User: Here is the target, a bacterial polymerase nucleotidyl transferase domain-containing protein: MTGQIDMTPQERAIVLRILNEIVPDREVRAFGSRVTGKAKPFSDLDLAIMGDAPLSLGTRARLEEAFSESQLPWKVDVIDWLKIDTDFQNIIRKNWIILEL

And the starting nanobody: QVQLVESGGGSVQAGGSLRLSCAASGYTDSLRIVGWFRQAPGKEREGVAALLPGLGSAYYADSVKGRFTVSLDNAKNTVYLQMNSLKPEDTALYYCAAADKYPSSFTASSEYDYWGQGTQVTVSA

Backbone model:
Amino acid sequence: MTGQIDMTPQERAIVLRILNEIVPDREVRAFGSRVTGKAKPFSDLDLAIMGDAPLSLGTRARLEEAFSESQLPWKVDVIDWLKIDTDFQNIIRKNWIILEL
Amino acid sequence: QVQLVESGGGSVQAGGSLRLSCAASGYTDSLRIVGWFRQAPGKEREGVAALLPGLGSAYYADSVKGRFTVSLDNAKNTVYLQMNSLKPEDTALYYCAAADKYPSSFTASSEYDYWGQGTQVTVSA
């Protein structure tokens, strides 16, 4: 239970393929309702992209396009960890899971 | 596509309590954050508190920590701001705001997509 993200193995494979193609050098953390156990069937998957520098606009656009065009039954929201403030970071880190690429 | 209506404002003496309501209608399942802002005459609008339904967490500005509490009634699509131990400095027009995406900060008012009309809170000495 702890350490589980609310998604099927097939959905996980799609997410990991996209992340490995576009941001293979970044650690990714899942958070939000699919991690806290509060997800509805079509709740978004929330991902934080970690790293030493903000994502380029091009990379962010590629991620958004790839997830939007995928076969996932829900949306994937991507945030750039370095672009959110400390209060937000503190809340997100309370309940997140490292998404093993 | 989301409408927000605040209620529950009024006048109280210092030390009193009020509960504000923010009723949401429309396509509310997409909301990531519901925030409370306030604006006193001659001052800039400031973020007071926020609720993040998917995270089960809330944010509070330092000036209201321990006195204000946000909560959600999913059945009514209503967010509450319980305000206790009110001070004259809490006098302001209180706004409910919401967004479909997580903002960069709880207080970044320009990143909230939907706004109510506001409800007045007046706290007498």
């Amino acid at each position: 239970m702890t350490g589980q993200i609310d998604m099927t193995p097939q959905e996980r494979a799609i997410v990991l393929r996209i992340l490995n193609e576009i941001v293979p050098d970044r650690e990714v953390r899942a958070f939000g309702s699919r991690v806290t156990g509060k997800a509805k069937p079509f709740s978004d998957l929330d991902l934080a992209i970690m790293g030493d520098a903000p994502l380029s606009l091009g990379t962010r656009a590629r991620l958004e396009e790839a997830f939007s065009e995928s076969q996932l039954p829900w949306k994937v929201d991507v945030i750039d960890w370095l672009k959110i403030d400390t209060d937000f970071q503190n809340i997100i880190r309370k309940n997140w899971i490292i998404l093993e690429l | 596509q989301v409408q927000l209506v605040e209620s529950g404002g009024g006048s109280v003496q210092a030390g009193g309590s009020l509960r504000l309501s923010c009723a949401a209608s429309g396509y509310t399942d997409s909301l990531r954050i519901v925030g409370w802002f306030r604006q006193a005459p001659g001052k800039e609008r400031e973020g007071v508190a926020a609720l993040l339904p998917g995270l089960g967490s809330a944010y509070y500005a330092d000036s209201v920590k321990g006195r204000f509490t946000v909560s959600l009634d999913n059945a009514k699509n209503t967010v509450y701001l319980q305000m206790n131990s009110l001070k004259p400095e809490d006098t302001a027009l209180y706004y409910c705001a919401a967004a479909d995406k997580y903002p960069s900060s709880f207080t970044a008012s320009s990143e909230y997509d939907y706004w109510g009309q506001g409800t007045q809170v007046t706290v007498s000495a």

Where do they meet?

Expert: The site combines an acidic cluster (target Asp44, Asp46 and Asp77) with a hydrophobic patch (target Phe31, Phe88, Ile91 and Ile92). Binder Arg32 in CDR1 faces the acids, while Leu52 and Leu55 in CDR2 and Tyr102 and Phe106 in CDR3 cover the patch. Numbering is sequential along each chain, not by an antibody scheme. All structures and binding effects here are computed from modelled interfaces rather than measured.

User: The first step pairs A58L in CDR2 with Y102I in CDR3. What happens?

Expert: The pair scores below the starting design. Ile102 still meets target Phe31 and Phe88, but Leu58 gives up alanine's faint contact with target Ile91, and binder Gly54 loses its backbone hydrogen bond to target Thr36. Either mutation could be responsible.

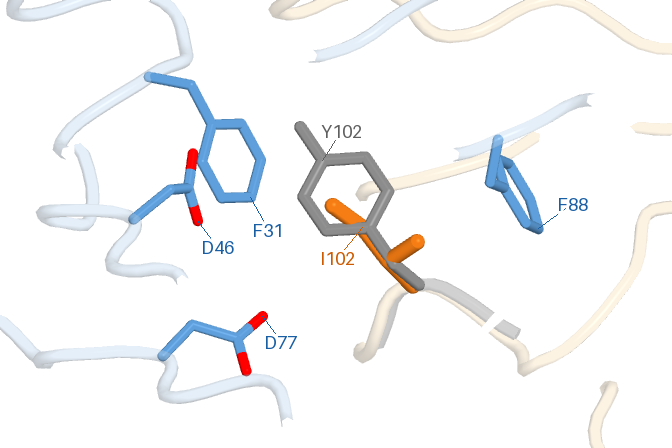
Y102I beside target Phe31, Asp46, Asp77 and Phe88, with the old side chain gray, the new one orange and the target's residues blue. These views use one predicted model apiece and draw its polar contacts as dashes; some don't hold up in repeat predictions, and the text doesn't count them.

User: What about D29S in CDR1 with K101P in CDR3?

Expert: Together they are predicted to boost binding, and this becomes the current lead. Ser29 gives up the salt bridge to target Lys40, while Pro101 grazes target Asp77, where lysine had no stable contact. Binder Leu52 leaves target Phe88, and binder Asp100 nears the like-charged target Asp44. These contacts hardly explain a gain; proline may help by stiffening the loop.

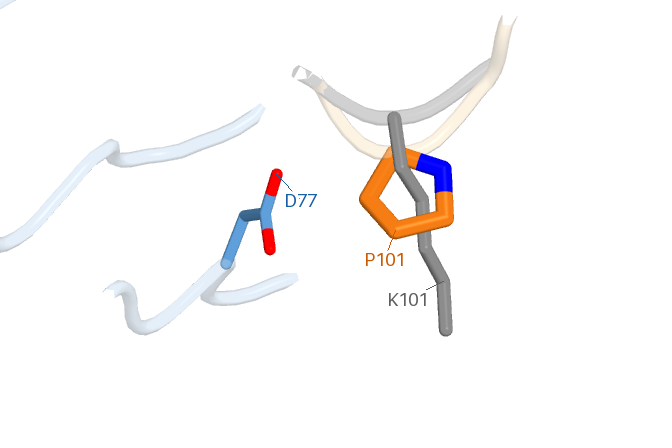
K101P shown with target Asp77.

User: And P101H on that lead?

Expert: It is inferior by the score. Histidine loses the light touch on target Asp77. Binder Leu52 regains target Phe88 and binder Asp100 moves away from target Asp44, both seemingly favorable, so proline's value may lie in shaping the backbone.

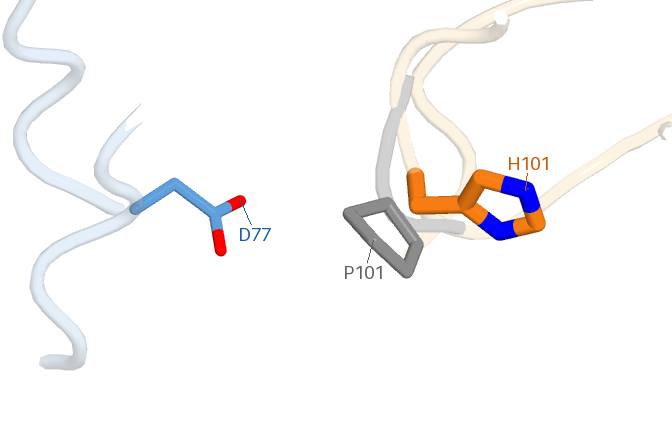
P101H shown with target Asp77.

User: How does R32K with S104D in CDR3 fare?

Expert: The pair is predicted to be harmless, scoring about level, so the lead stays. The nanobody sits differently, however. Lys32 pairs with target Glu65 instead of the acidic cluster, and Asp104 trades serine's backbone bond to target Asp85 for one to target Leu57, resting against target Ser56. That says little about either mutation at the original site.

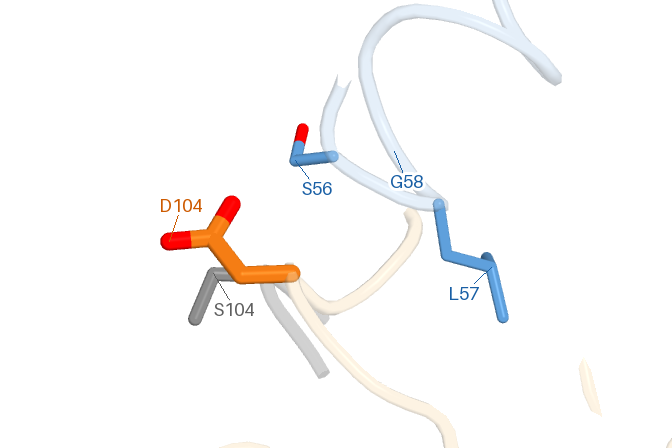
S104D near target Ser56, Leu57 and Gly58, with the old binder overlaid on the new pose.

User: What does L55K do?

Expert: It is predicted to diminish binding sharply. Leu55 lies against target Phe31, Gly32 and Ile91, and with lysine the model finds no reliable placement for the nanobody. Burying a charge in this nonpolar spot is probably too costly.

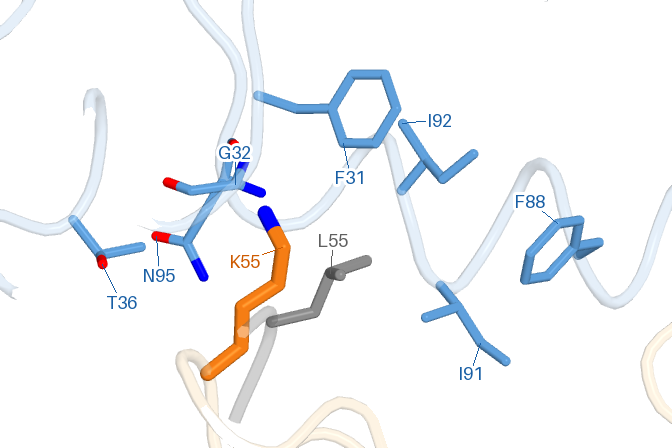
L55K among target Phe31, Gly32, Phe88, Ile91 and Ile92.

User: And P101N?

Expert: Asparagine scores below proline. It hydrogen-bonds to target Lys75, binder Tyr102 reaches target Asp46 and Ile79, and binder Leu52 regains target Phe88, but the bond from binder Gly54 to target Thr36 disappears. As with histidine, added contacts may not repay the loss of proline's rigidity.

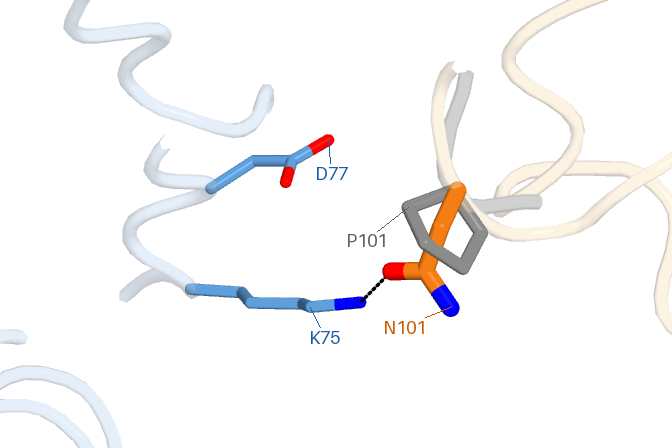
P101N shown with target Lys75 and Asp77.

User: What comes of G54N with S57I, both in CDR2?

Expert: The combination is predicted to be harmful. Asn54 keeps the backbone bond to target Ser33 but exchanges the Thr36 bond for one to target Asp46. Ile57 meets target Ile91 as serine did, while binder Tyr59 comes off target Asp87. The loop may sit less well, though neither mutation can be singled out.

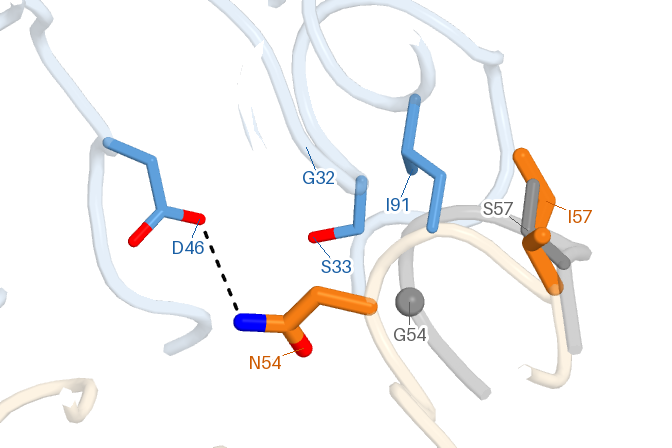
G54N and S57I with target Gly32, Ser33, Asp46 and Ile91.

User: And G54P with A58V?

Expert: This design also scores below the current lead. Pro54 retains the bond to target Thr36 but loses the backbone bond to target Ser33, plausibly because proline has no amide hydrogen and restricts the turn. Val58 only brushes target Ile91, like alanine.

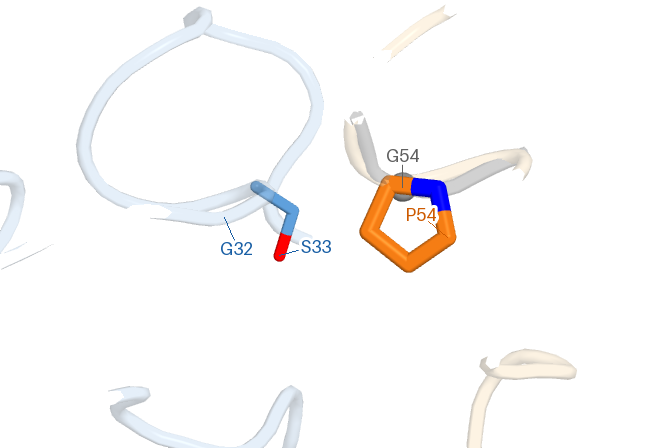
G54P next to target Gly32 and Ser33.

User: What about P53V with L55F?

Expert: They are far inferior by the score. Phe55 keeps leucine's contacts and adds target Ile92, while Val53 loses proline's slight contact with target Lys38. Binder Gly54 no longer bonds to target Ser33, and binder Ser57 leaves target Ile91. The larger ring, the missing proline or both may distort CDR2.

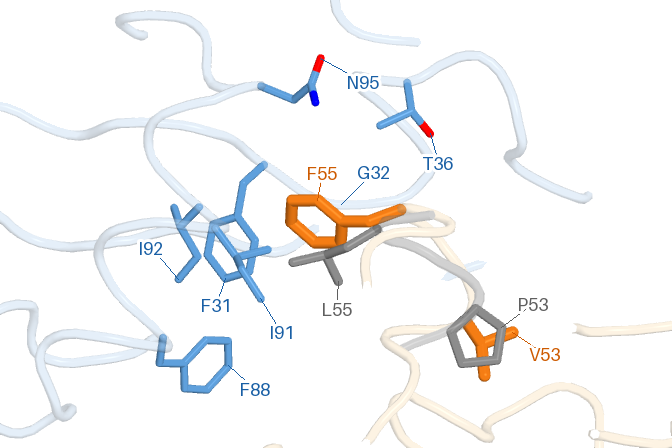
L55F and P53V, with target Phe31, Gly32, Thr36, Phe88, Ile91 and Ile92.

User: How does Y102H do?

Expert: It is predicted to be very harmful. Tyr102 nestles against target Phe31 and Phe88, whereas the histidine variant has no dependable docked arrangement. A smaller, more polar ring probably covers those phenylalanines poorly.

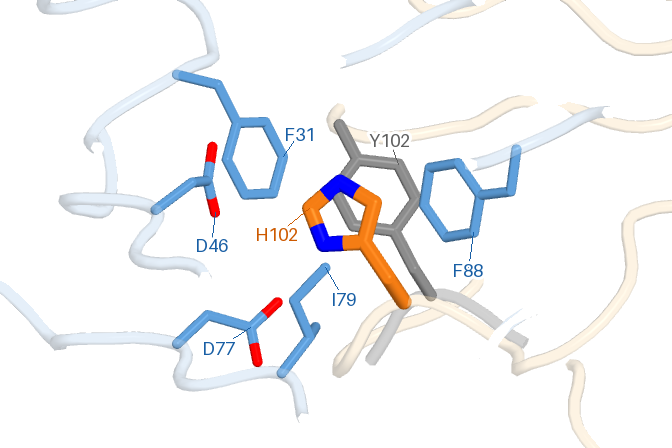
Y102H among target Phe31, Asp46, Asp77, Ile79 and Phe88.

User: Next is A58L with S105D in CDR3.

Expert: That scores far below the lead. Ser105 hydrogen-bonds to target Asp85, and aspartate replaces this bond with a close, probably repulsive, meeting of negative charges. Leu58 merely skims target Ile91, and binder Gly54 loses its bond to target Ser33, so the blame may be shared.

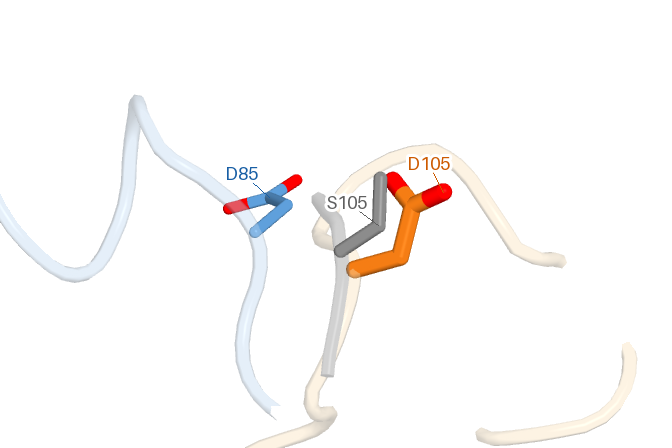
S105D beside target Asp85.

User: What about R32K with S57D?

Expert: This pair is superior by the score and becomes the current lead. Lys32 preserves arginine's salt bridges to target Asp44, Asp46 and Asp77. Asp57 stays against target Ile91 and adds a salt bridge to target Lys94. Binder Leu55 also reaches target Ile92, and binder Asp100 pairs with target Lys75. The Lys94 bridge is a plausible source of the gain, but neither mutation appears alone.

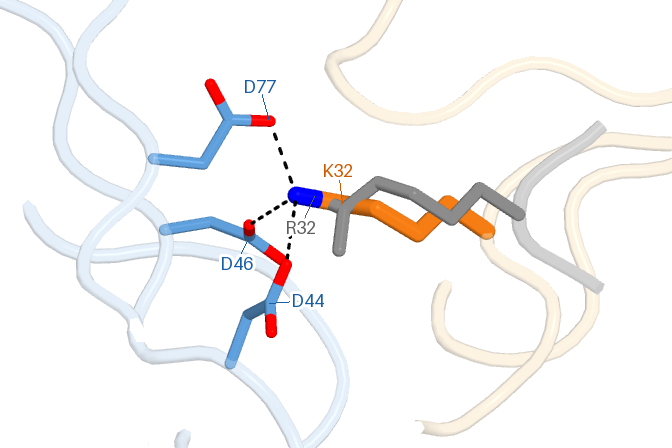
R32K facing target Asp44, Asp46 and Asp77.

User: And K32Q from there?

Expert: Glutamine is predicted to diminish binding. It hydrogen-bonds to target Asp46 and Asp77, but lysine's salt bridges to those residues and Asp44 are gone. Such a dense group of acids appears to favor a positive charge over a neutral donor.

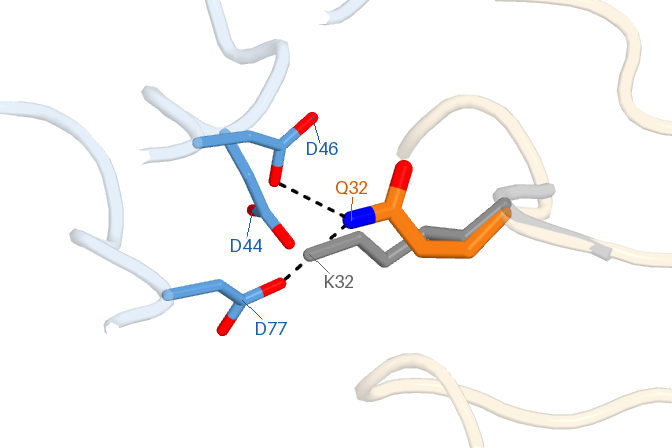
Target Asp44, Asp46 and Asp77 around K32Q.

User: What happens with G56R in CDR2 plus Y102K?

Expert: The design falls far below the lead by the score. Arg56 bonds to the backbone of target Thr36, where glycine only grazed target Lys38. Lys102 still touches target Phe31 and Phe88 and bridges to target Asp46 and Asp77, but binder Lys32 loses those same partners, and binder Leu55 leaves Phe31. The lysines may be competing, although Arg56 could also contribute.

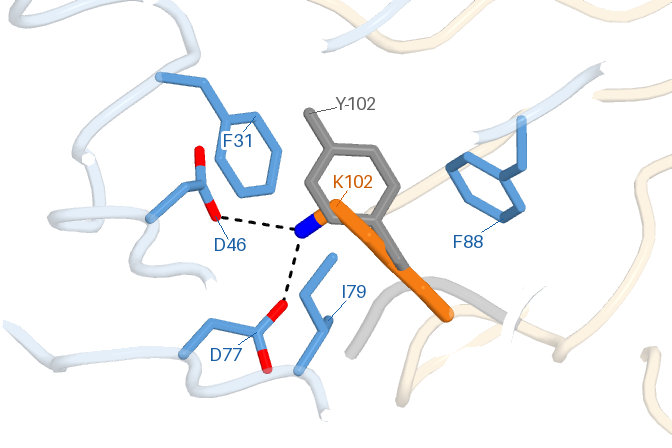
Y102K with target Phe31, Asp46, Asp77, Ile79 and Phe88.

User: And D100E with S104W, both in CDR3?

Expert: They are predicted to be strongly harmful. Glu100 escapes the nearby negative charges of target Asp44 and Asp77 but forfeits the salt bridge to target Lys75. Trp104 keeps serine's backbone bond to target Asp85 and gains no stable contact for its bulk, while binder Leu55 loses target Ile92. The contacts do not clearly explain so large a drop.

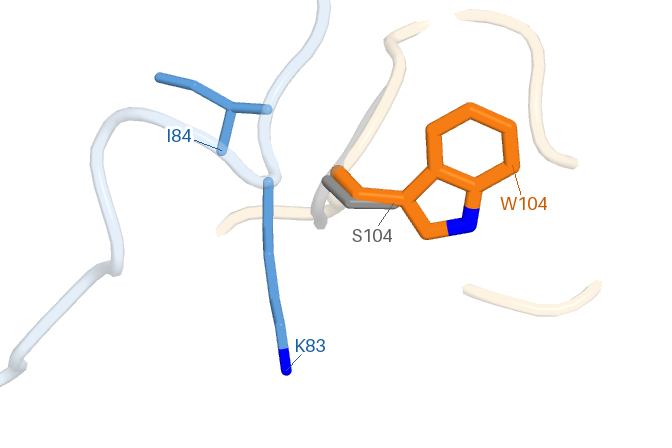
S104W near target Lys83 and Ile84.

User: What about S29A with Y102H?

Expert: The pair is greatly inferior by the score, and no trustworthy pose emerges. Ser29 only brushes target Phe42 in the lead, whereas Tyr102 covers target Phe31 and Phe88. Y102H alone has the same effect on the earlier lead, so it is the likelier cause.

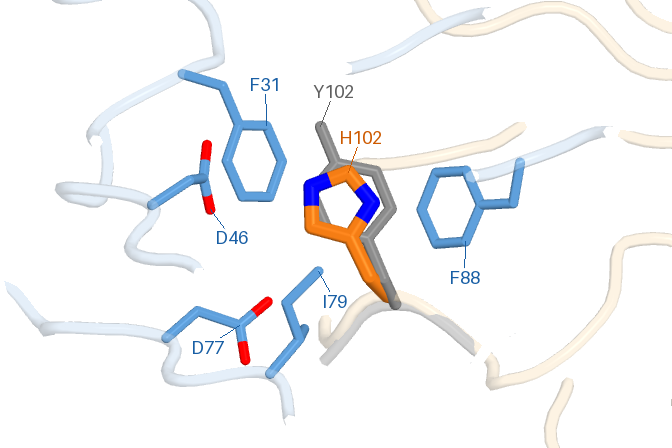
Target Phe31, Asp46, Asp77, Ile79 and Phe88 around Y102H.

User: How does F106L fare?

Expert: It is predicted to be helpful, making this the current lead. Leucine keeps phenylalanine's contacts with target Asp87 and Phe88, gives up Ile91, and gains a backbone hydrogen bond to target Asp85. Binder Ser104 now rests against target Ile84. The smaller side chain may let CDR3 settle closer.

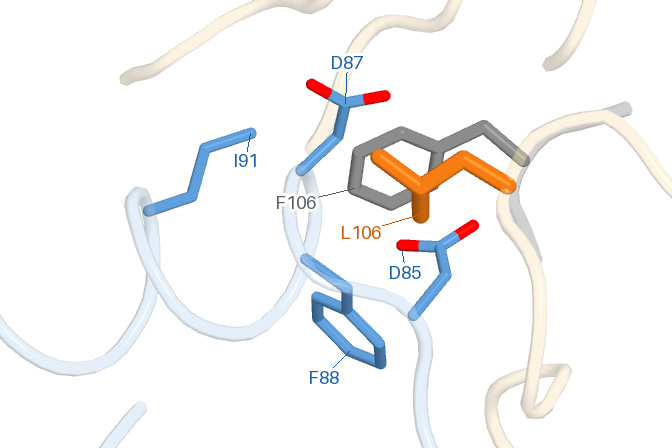
F106L with target Asp85, Asp87, Phe88 and Ile91.

User: And D57F with Y102D?

Expert: These are predicted to diminish binding severely, and the model cannot place the nanobody with confidence. Phe57 cannot form aspartate's salt bridge to target Lys94. Tyr102 lies against target Phe31, Asp46 and Phe88 and bonds to Asp77 through the backbone, so aspartate would bring a negative charge among acids and nonpolar rings. Either mutation could be damaging.

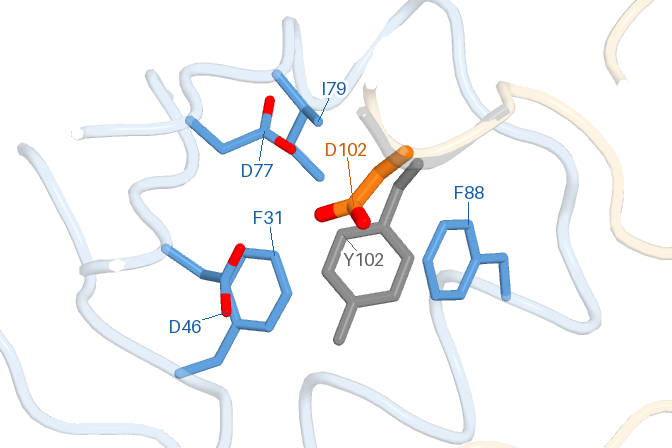
Y102D amid target Phe31, Asp46, Asp77, Ile79 and Phe88.

User: What does L52Y do?

Expert: Tyrosine scores far below leucine. It touches target Ile91 instead of Phe88, binder Gly54 loses its backbone bond to target Ser33, and binder Leu55 comes off target Ile92. The larger ring probably pushes CDR2 out of position.

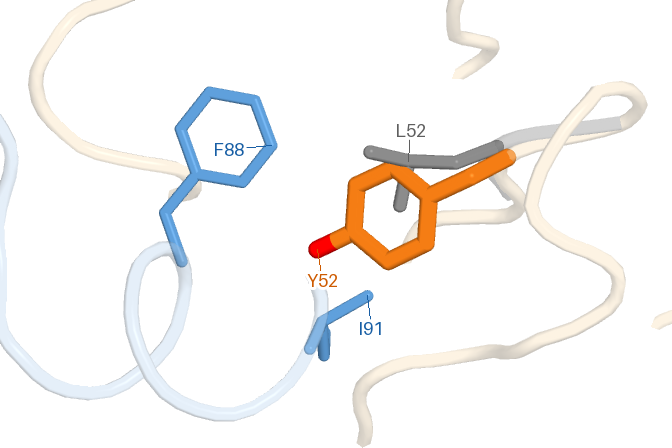
L52Y beside target Phe88 and Ile91.

User: Which design is best overall?

Expert: The one carrying D29S, R32K, S57D, K101P and F106L. It scores far above the start, and its predicted interface is a confident one.

Its sequence is: QVQLVESGGGSVQAGGSLRLSCAASGYTSSLKIVGWFRQAPGKEREGVAALLPGLGDAYYADSVKGRFTVSLDNAKNTVYLQMNSLKPEDTALYYCAAADPYPSSLTASSEYDYWGQGTQVTVSA

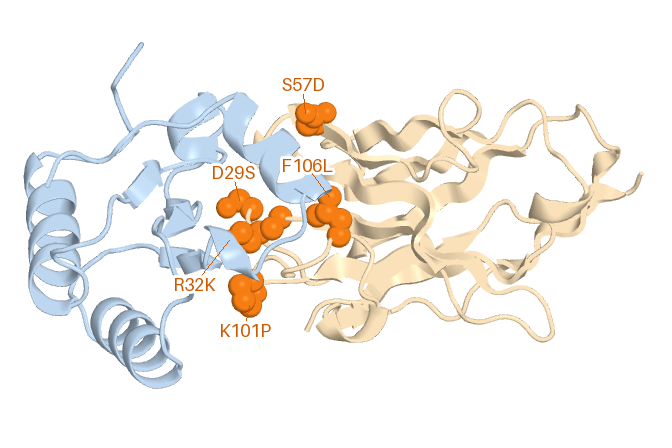
The whole final complex, with the target pale blue, the binder pale orange and side chains that differ from the start as orange spheres.

User: So what does this target want from a binder?

Expert: The predictions favor a positive charge at binder position 32, lysine or arginine, facing target Asp44, Asp46 and Asp77. On the hydrophobic patch they favor leucines at binder positions 52, 55 and 106, with Tyr102 across target Phe31 and Phe88. Around the edge, the best design pairs binder Asp57 with target Lys94 and uses binder Ser104, Ser105 and the Leu106 backbone to hold target Asp85. Loop shape seems to matter too: binder Gly54 bonds to target Ser33 and Thr36, and binder Pro101 scores above histidine or asparagine despite little contact.

The predictions argue against a neutral glutamine at binder position 32, lysine at 55, tyrosine at 52 and histidine at 102. With less certainty, since these come in pairs, they disfavor a charge at 102, an acid at 105 and replacing Gly54. Extra contacts are not enough on their own, especially when they come at the cost of CDR2's backbone hydrogen bonds.